Mutating a nanobody against a bacterial YgiT-type zinc finger domain-containing protein

The target was a bacterial YgiT-type zinc finger domain-containing protein, possibly one domain of it: MKCFLCKGDMINKNTNYFLDLDGSIIIIKNVPSLVCDQCGEVFYENEVMKRIEKIIDLFKNALTEIAIVNYDNKVA

The starting nanobody, numbered sequentially along its chain, was: QLQLVESGGGLVQAGGSMRLSCAASGSFDIYNMGWHRQAPGKQRELVAAIEFKYTRYDDSVKGRFTISRDNTKNTVYLQMNSLKVEDTAVYYCARYNPSTGEASYWGQGTQVTVSS

Here is the predicted structure of the unmutated complex.
């Protein structure tokens, strides 16, 4: 799979997702990602993006100031 | 090759409105995007960012500017209202690397000039 931003190849790799949102810091660890081996840009498949948004919504609604969670943790 | 293409800039009178567009070529995600600006002799500064459905703004533009995204057109917008001479700058679209939170890919920029 070719990188959408450059000529590199996309590789499957876990990455951390970082969000600084209105005074809240959320880090989601071990996100299944597509990472370009040349430019290092990170992309997600649609299913992963939906789960990231669900995790963000959980902590945003809880008004959490700082959260570090694993992508694979159960989300209520 | 994928690219970010800004458009919509130009000359506008103070108090006026303008909408910038940033079209992303290809089918990659535009969930973590932003607008930055650089005035002559100044450092490039964040104007607005959109991360999934959440938005944030520099204090100098809150209430006047609105960032939005249209996934069907793969385009991010910056609606600028109540423009001031101080808003004069080159405006750049950026895609953020979601693992670092930093802008990793930039468009070529579009000039916005606000005349008094």
């Amino acid at each position: 799979m070719k990188c959408f931003l450059c000529k590199g190849d996309m590789i499957n790799k876990n990455t951390n997702y970082f969000l600084d949102l209105d005074g809240s810091i959320i880090i989601i660890k071990n996100v299944p990602s597509l990472v370009c081996d040349q430019c290092g840009e990170v992309f997600y498949e649609n299913e992963v993006m939906k789960r990231i948004e669900k995790i963000i919504d959980l902590f945003k609604n809880a008004l959490t100031e700082i959260a570090i969670v694993n992508y694979d943790n159960k989300v209520a | 090759q994928l690219q970010l293409v800004e458009s919509g800039g130009g000359l506008v009178q103070a108090g006026g409105s303008m909408r910038l567009s940033c079209a992303a070529s290809g089918s990659f995600d535009i969930y973590n995007m932003g607008w930055h600006r650089q005035a002559p002799g100044k450092q490039r500064e964040l104007v607005a960012a959109i991360e999934f459905k959440y938005t944030r703004y520099d204090d100098s533009v809150k209430g006047r500017f609105t960032i939005s995204r249209d996934n069907t057109k793969n385009t991010v917008y910056l609606q600028m209202n109540s423009l001031k001479v101080e808003d004069t700058a080159v405006y750049y679209c950026a895609r953020y690397n979601p693992s670092t939170g930093e802008a990793s890919y930039w468009g070529q920029g579009t000039q916005v000039t606000v005349s008094s």

All structures and effects on binding were computed with a model rather than measured.

Swapped into the starting nanobody, the N32H mutation boosted predicted binding. In CDR1, N32 had hydrogen-bonded to the target's Y17, whereas the histidine only grazed Y17 and Y44. The benefit may have been indirect, since the binder's E51 now packed against Y17 and hydrogen-bonded to it. This variant became the parent.

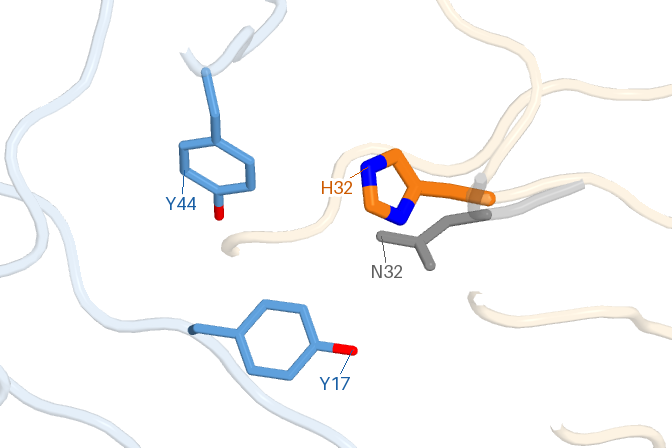
N32H beside target Y17 and Y44, with the old side chain in gray, the new one in orange and target residues in blue. In every panel, a dashed line is a polar contact in that particular model; only those that persist from model to model count as bonds in the text.

In the next round, N97D seemed to leave modelled affinity far lower than the parent's. N97, in CDR3, had hydrogen-bonded to the backbone of target G40 and rested against V42; aspartate made little contact with either. A carboxylate cannot donate a hydrogen bond as an amide can, which may explain the loss.

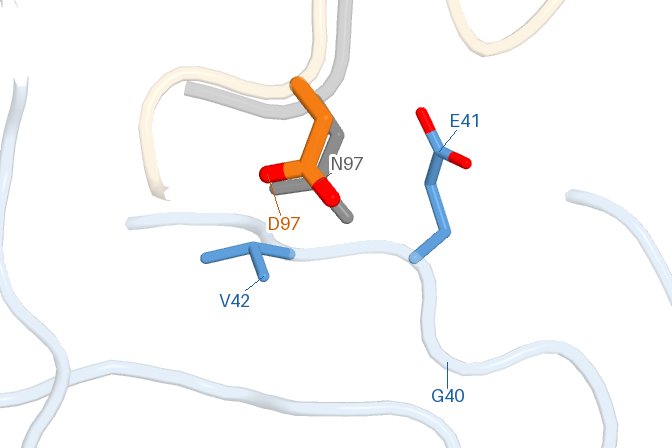
N97D with target G40, E41 and V42.

Y54T was a large loss for predicted binding. This CDR2 tyrosine had lain against the target's L21, I56 and K60 and hydrogen-bonded to D57. Threonine merely brushed target D20 and L21, and was presumably too short to span the gap between strand and helix.

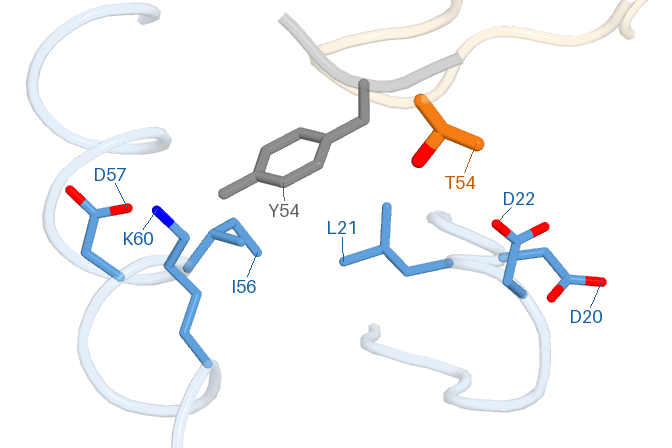
Y54T with target D20, L21, I56, D57 and K60.

What Y54R did to computed binding, relative to the parent, was reduce it sharply. The model could not place this variant reliably, leaving no new contacts to interpret. A flexible, charged arginine was plausibly a poor substitute for a ring against target L21 and I56.

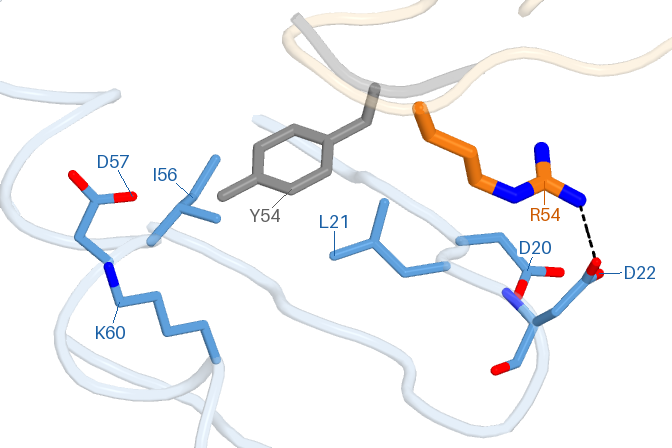
Y54R with target L21, I56, D57 and K60.

Predicted affinity for the N97L variant went far down, and no dependable binding geometry emerged. Leucine is close to asparagine in size, but its side chain cannot hydrogen-bond, which again suggested that the link to the target's G40 backbone mattered.

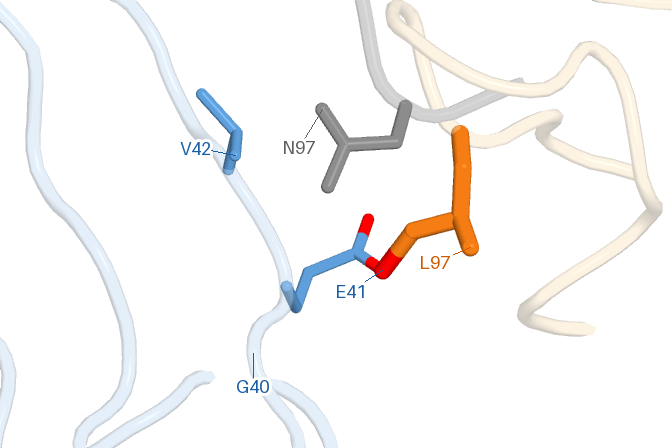
N97L near target G40, E41 and V42.

For R95Q, the model's call was much weaker binding. In the parent's CDR3, R95 formed a salt bridge with target E41, packed against E41 and F43, and hydrogen-bonded to the V42 backbone. The glutamine complex was too uncertain to read, though losing the positive charge opposite E41 was a likely cause.

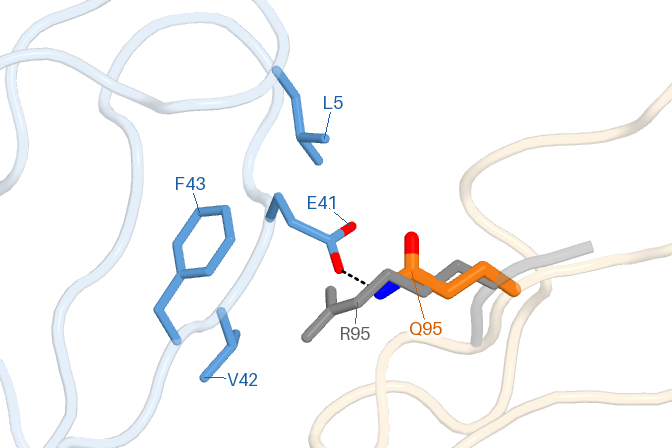
R95Q with target L5, E41, V42 and F43.

Introduced into the parent, F52N severely impaired predicted binding. The CDR2 phenylalanine had covered target Y17 and the helix residues M49, I52, E53 and I56. Asparagine kept only the E53 contact, probably being too small and polar for this largely hydrophobic patch.

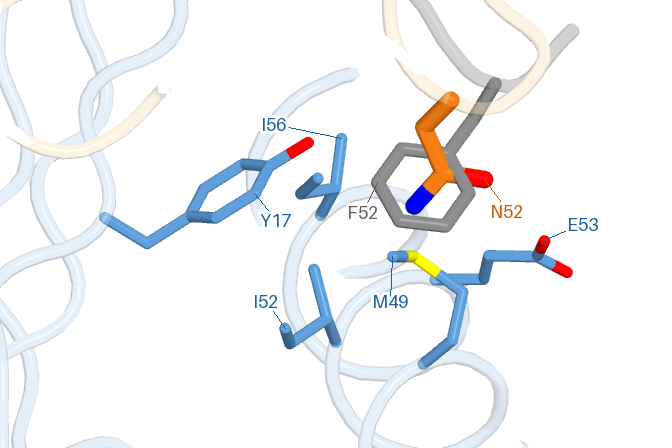
F52N with target Y17, M49, I52, E53 and I56.

E51D appeared to leave computed affinity lower. Shortened by a methylene, this CDR2 side chain still touched target L19 but lost its packing and hydrogen bond with Y17, against which the binder's H32 now packed. With the charge unchanged, reach seemed to be the issue.

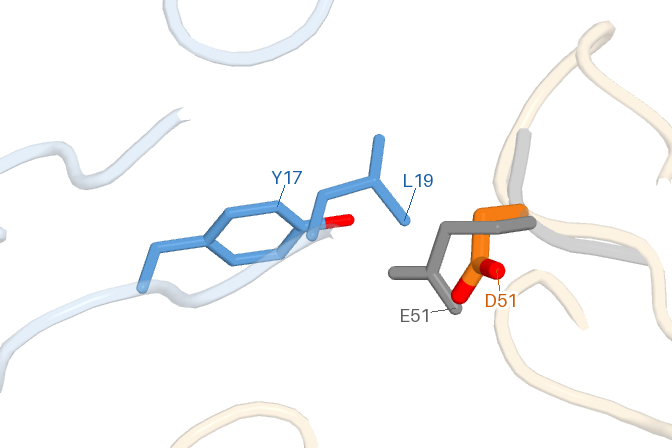
E51D beside target Y17 and L19.

R95Y was a heavy loss for modelled binding. Tyrosine only skimmed target E41, V42 and F43, giving up arginine's salt bridge and backbone hydrogen bond. As with glutamine, a neutral side chain apparently could not stand in for the cation.

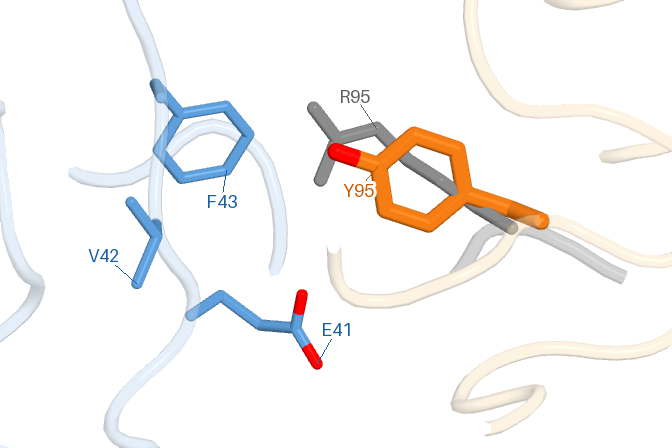
R95Y with target E41, V42 and F43.

The effect of S99V on predicted binding was to reduce it greatly. S99, in CDR3, had hydrogen-bonded to the backbone of target N16, and valine traded that bond for packing against T15 and V42. The added hydrophobic contact did not compensate, perhaps because this spot suited a small, polar residue.

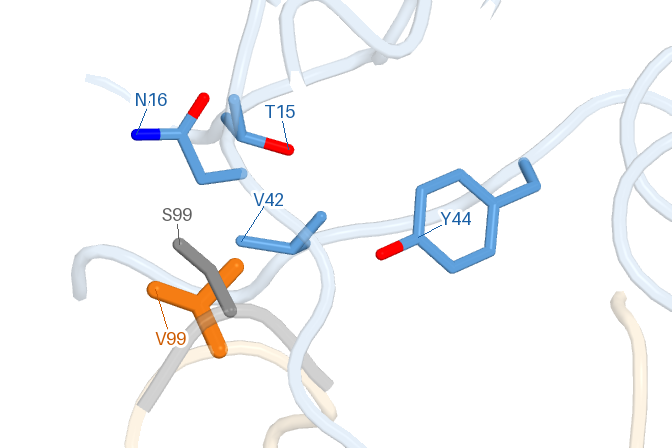
S99V with target T15, N16, V42 and Y44.

Predicted affinity for the S99L variant fell steeply too. Leucine leaned on target V42 but lacked serine's bond to the N16 backbone, consistent with a poor tolerance for greasy bulk here.

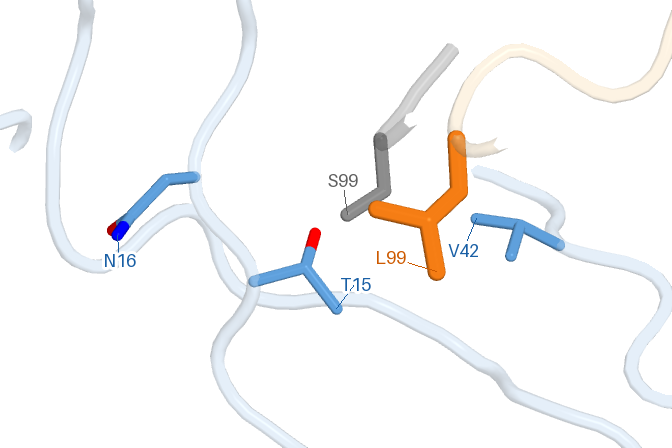
S99L near target T15, N16 and V42.

The prediction for F28V was that binding went down. In CDR1, valine touched target F4 and F43 just as phenylalanine had, so its own partners did not explain the drop. Small rearrangements may have contributed: binder R95 stopped packing against target E41, and binder H32 replaced E51 as the partner of target Y17.

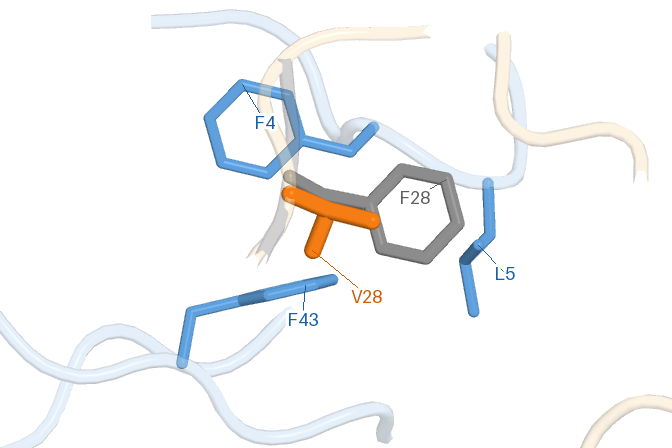
F28V with target F4, L5 and F43.

Placed in the parent, which still carried only N32H, F52L improved predicted binding. Leucine retained the contacts with target Y17, M49, I52 and E53, though not I56, and unlike asparagine it kept the position hydrophobic. The binder's H32 now hydrogen-bonded to target Y17 and packed against Y17 and Y44, while binder Q1 and F28 lost some contacts near the target's N-terminus. The smaller side chain may have let the loops settle better around Y17. N32H+F52L became the parent.

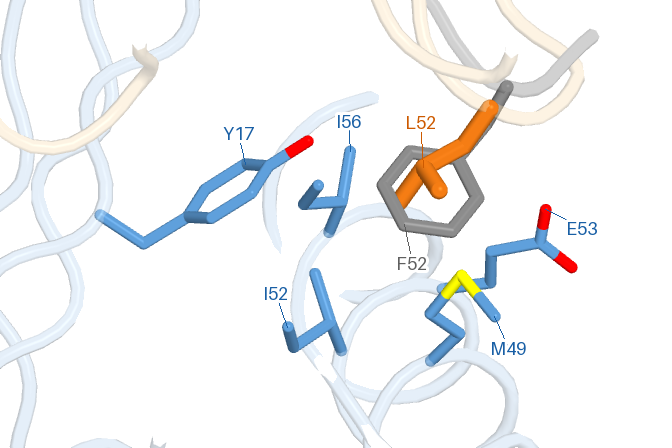
F52L with target Y17, M49, I52, E53 and I56.

E51L seemed to leave modelled affinity below that of the new parent. Here E51 packed only against target L19, and leucine did the same, so the direct contacts offered little explanation. Nearby, binder R56 lost its packing with target D20, and binder Y54 exchanged packing on target E53 for K60. Taken with E51D, this hinted that glutamate's length and polarity both counted.

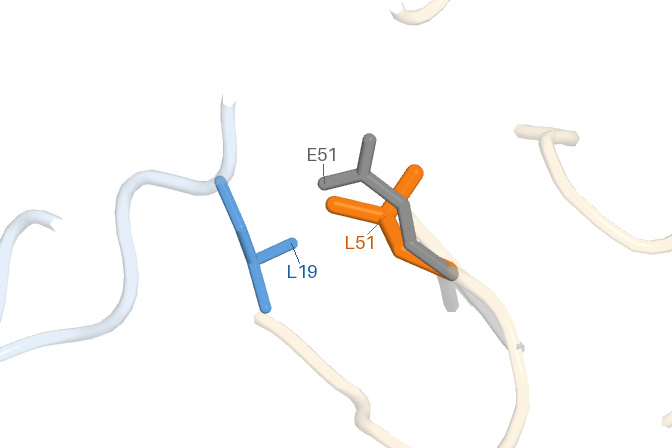
E51L beside target L19.

R95K was essentially neutral for predicted binding, and the parent kept its arginine. In this background R95 contributed just the salt bridge with target E41, which lysine preserved. Set against glutamine and tyrosine, that pointed to positive charge as the main requirement.

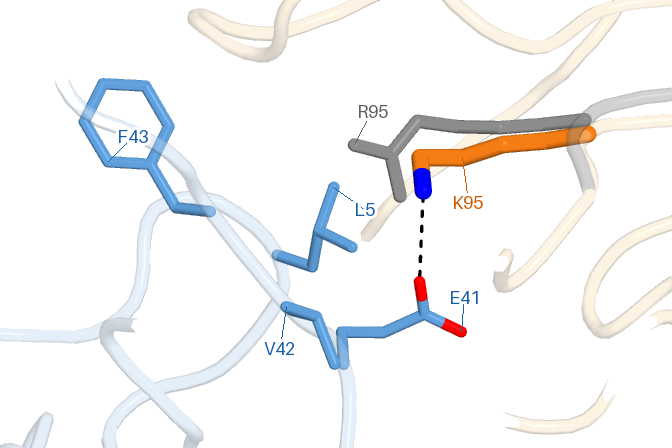
R95K with target L5, E41, V42 and F43.

What P98T did to computed binding was weaken it. The CDR3 proline had packed against target Y17 and Y44 and made a main-chain hydrogen bond with F18. Threonine kept the Y17 and F18 interactions but hydrogen-bonded to Y44 instead of packing there. Proline's rigid, nonpolar ring may have held the loop in a better shape against the tyrosines.

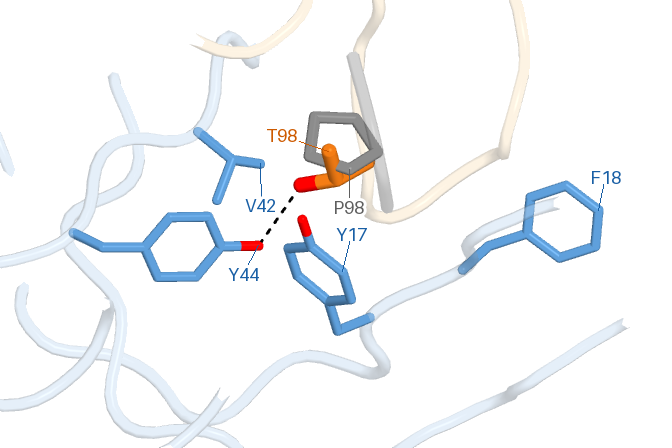
P98T with target Y17, F18, V42 and Y44.

Predicted affinity for the Y54I variant dropped a long way, and the nanobody shifted on the target. Isoleucine still touched target L19 and L21, but lost tyrosine's packing against E53 and I56 and its hydrogen bonds to D57 and the E53 backbone. A new salt bridge from binder R69 to target E53 did not make up for it. Hydrophobicity alone seemed insufficient at this position.

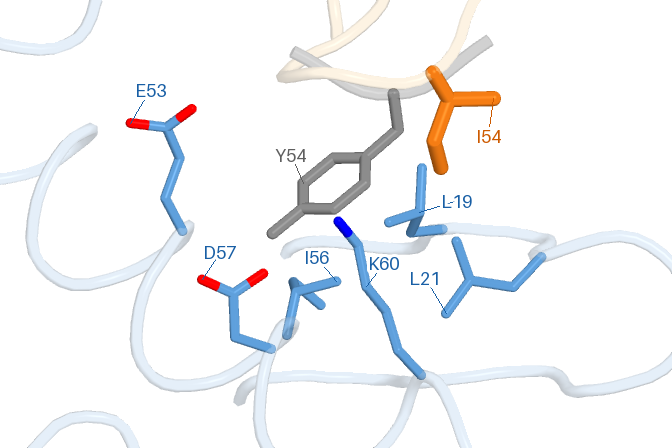
Y54I with target L19, L21, E53, I56, D57 and K60.

For Y105R, the model's call was that binding stayed about flat, and the mutation was not kept. This CDR3 tyrosine had rested on target L5 and E41. Arginine scarcely reached those residues or C39, and binder L2 also lost contact with L5, so packing at this edge probably contributed little.

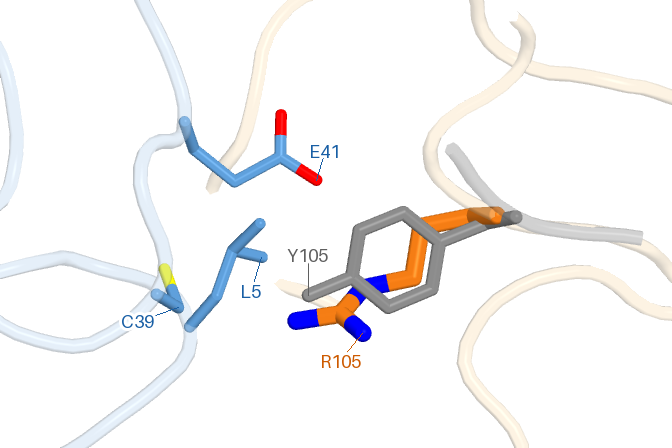
Y105R with target L5, C39 and E41.

Swapped into the parent, S99F badly impaired predicted binding and yielded no trustworthy model of the complex. Serine in this parent made only glancing contact with target T15, N16, V42 and Y44, so a lost bond to N16 could not be blamed. Limited room, or an effect on loop shape, would fit valine, leucine and phenylalanine alike.

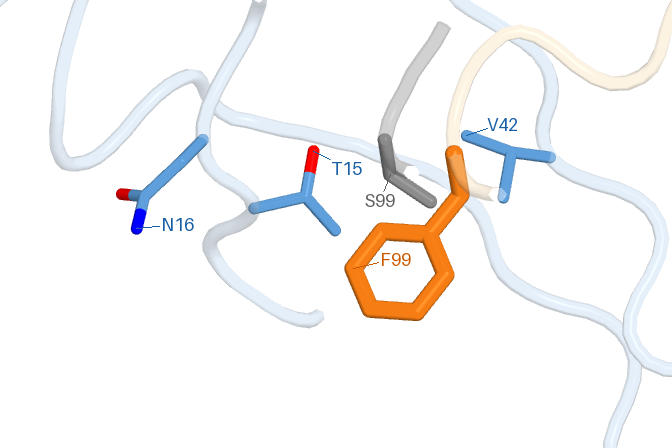
S99F near target T15, N16 and V42.

The best design overall was N32H+F52L, predicted to bind far better than the starting nanobody, with moderate confidence in its modelled interface: QLQLVESGGGLVQAGGSMRLSCAASGSFDIYHMGWHRQAPGKQRELVAAIELKYTRYDDSVKGRFTISRDNTKNTVYLQMNSLKVEDTAVYYCARYNPSTGEASYWGQGTQVTVSS

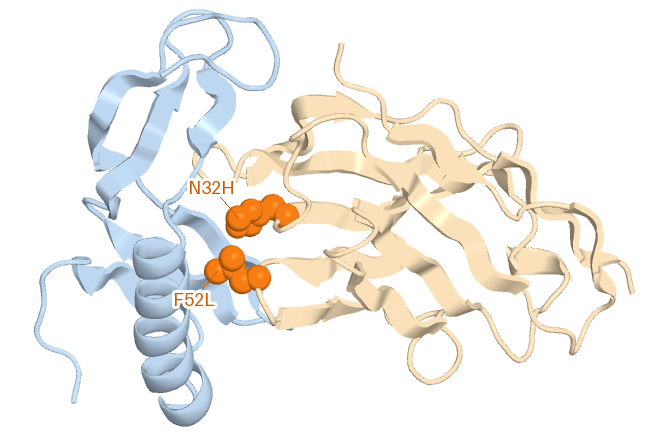
The whole final complex, with the target in pale blue, the binder in pale orange and the side chains changed by N32H+F52L as orange spheres.

The predictions favored a binder that gathered around the target's Y17 and the adjacent helix. That meant histidine at binder position 32 and proline at 98, both against target Y17 and Y44, and a hydrophobic residue at 52, where leucine beat phenylalanine. Position 54 did best with tyrosine, reaching from target L19 and L21 across to D57. Along the target's G40 to F43 strand, the model preferred a positive charge at binder position 95, either arginine or lysine, and asparagine at 97 to bond with the backbone. It also favored keeping the binder's small S99, its full-length E51 and its aromatic F28, whereas position 105 tolerated arginine. The changes to avoid, by these predictions, were replacing the ring at 54, removing the charge at 95 or the amide at 97, putting a small polar residue at 52, and adding hydrophobic bulk at 99.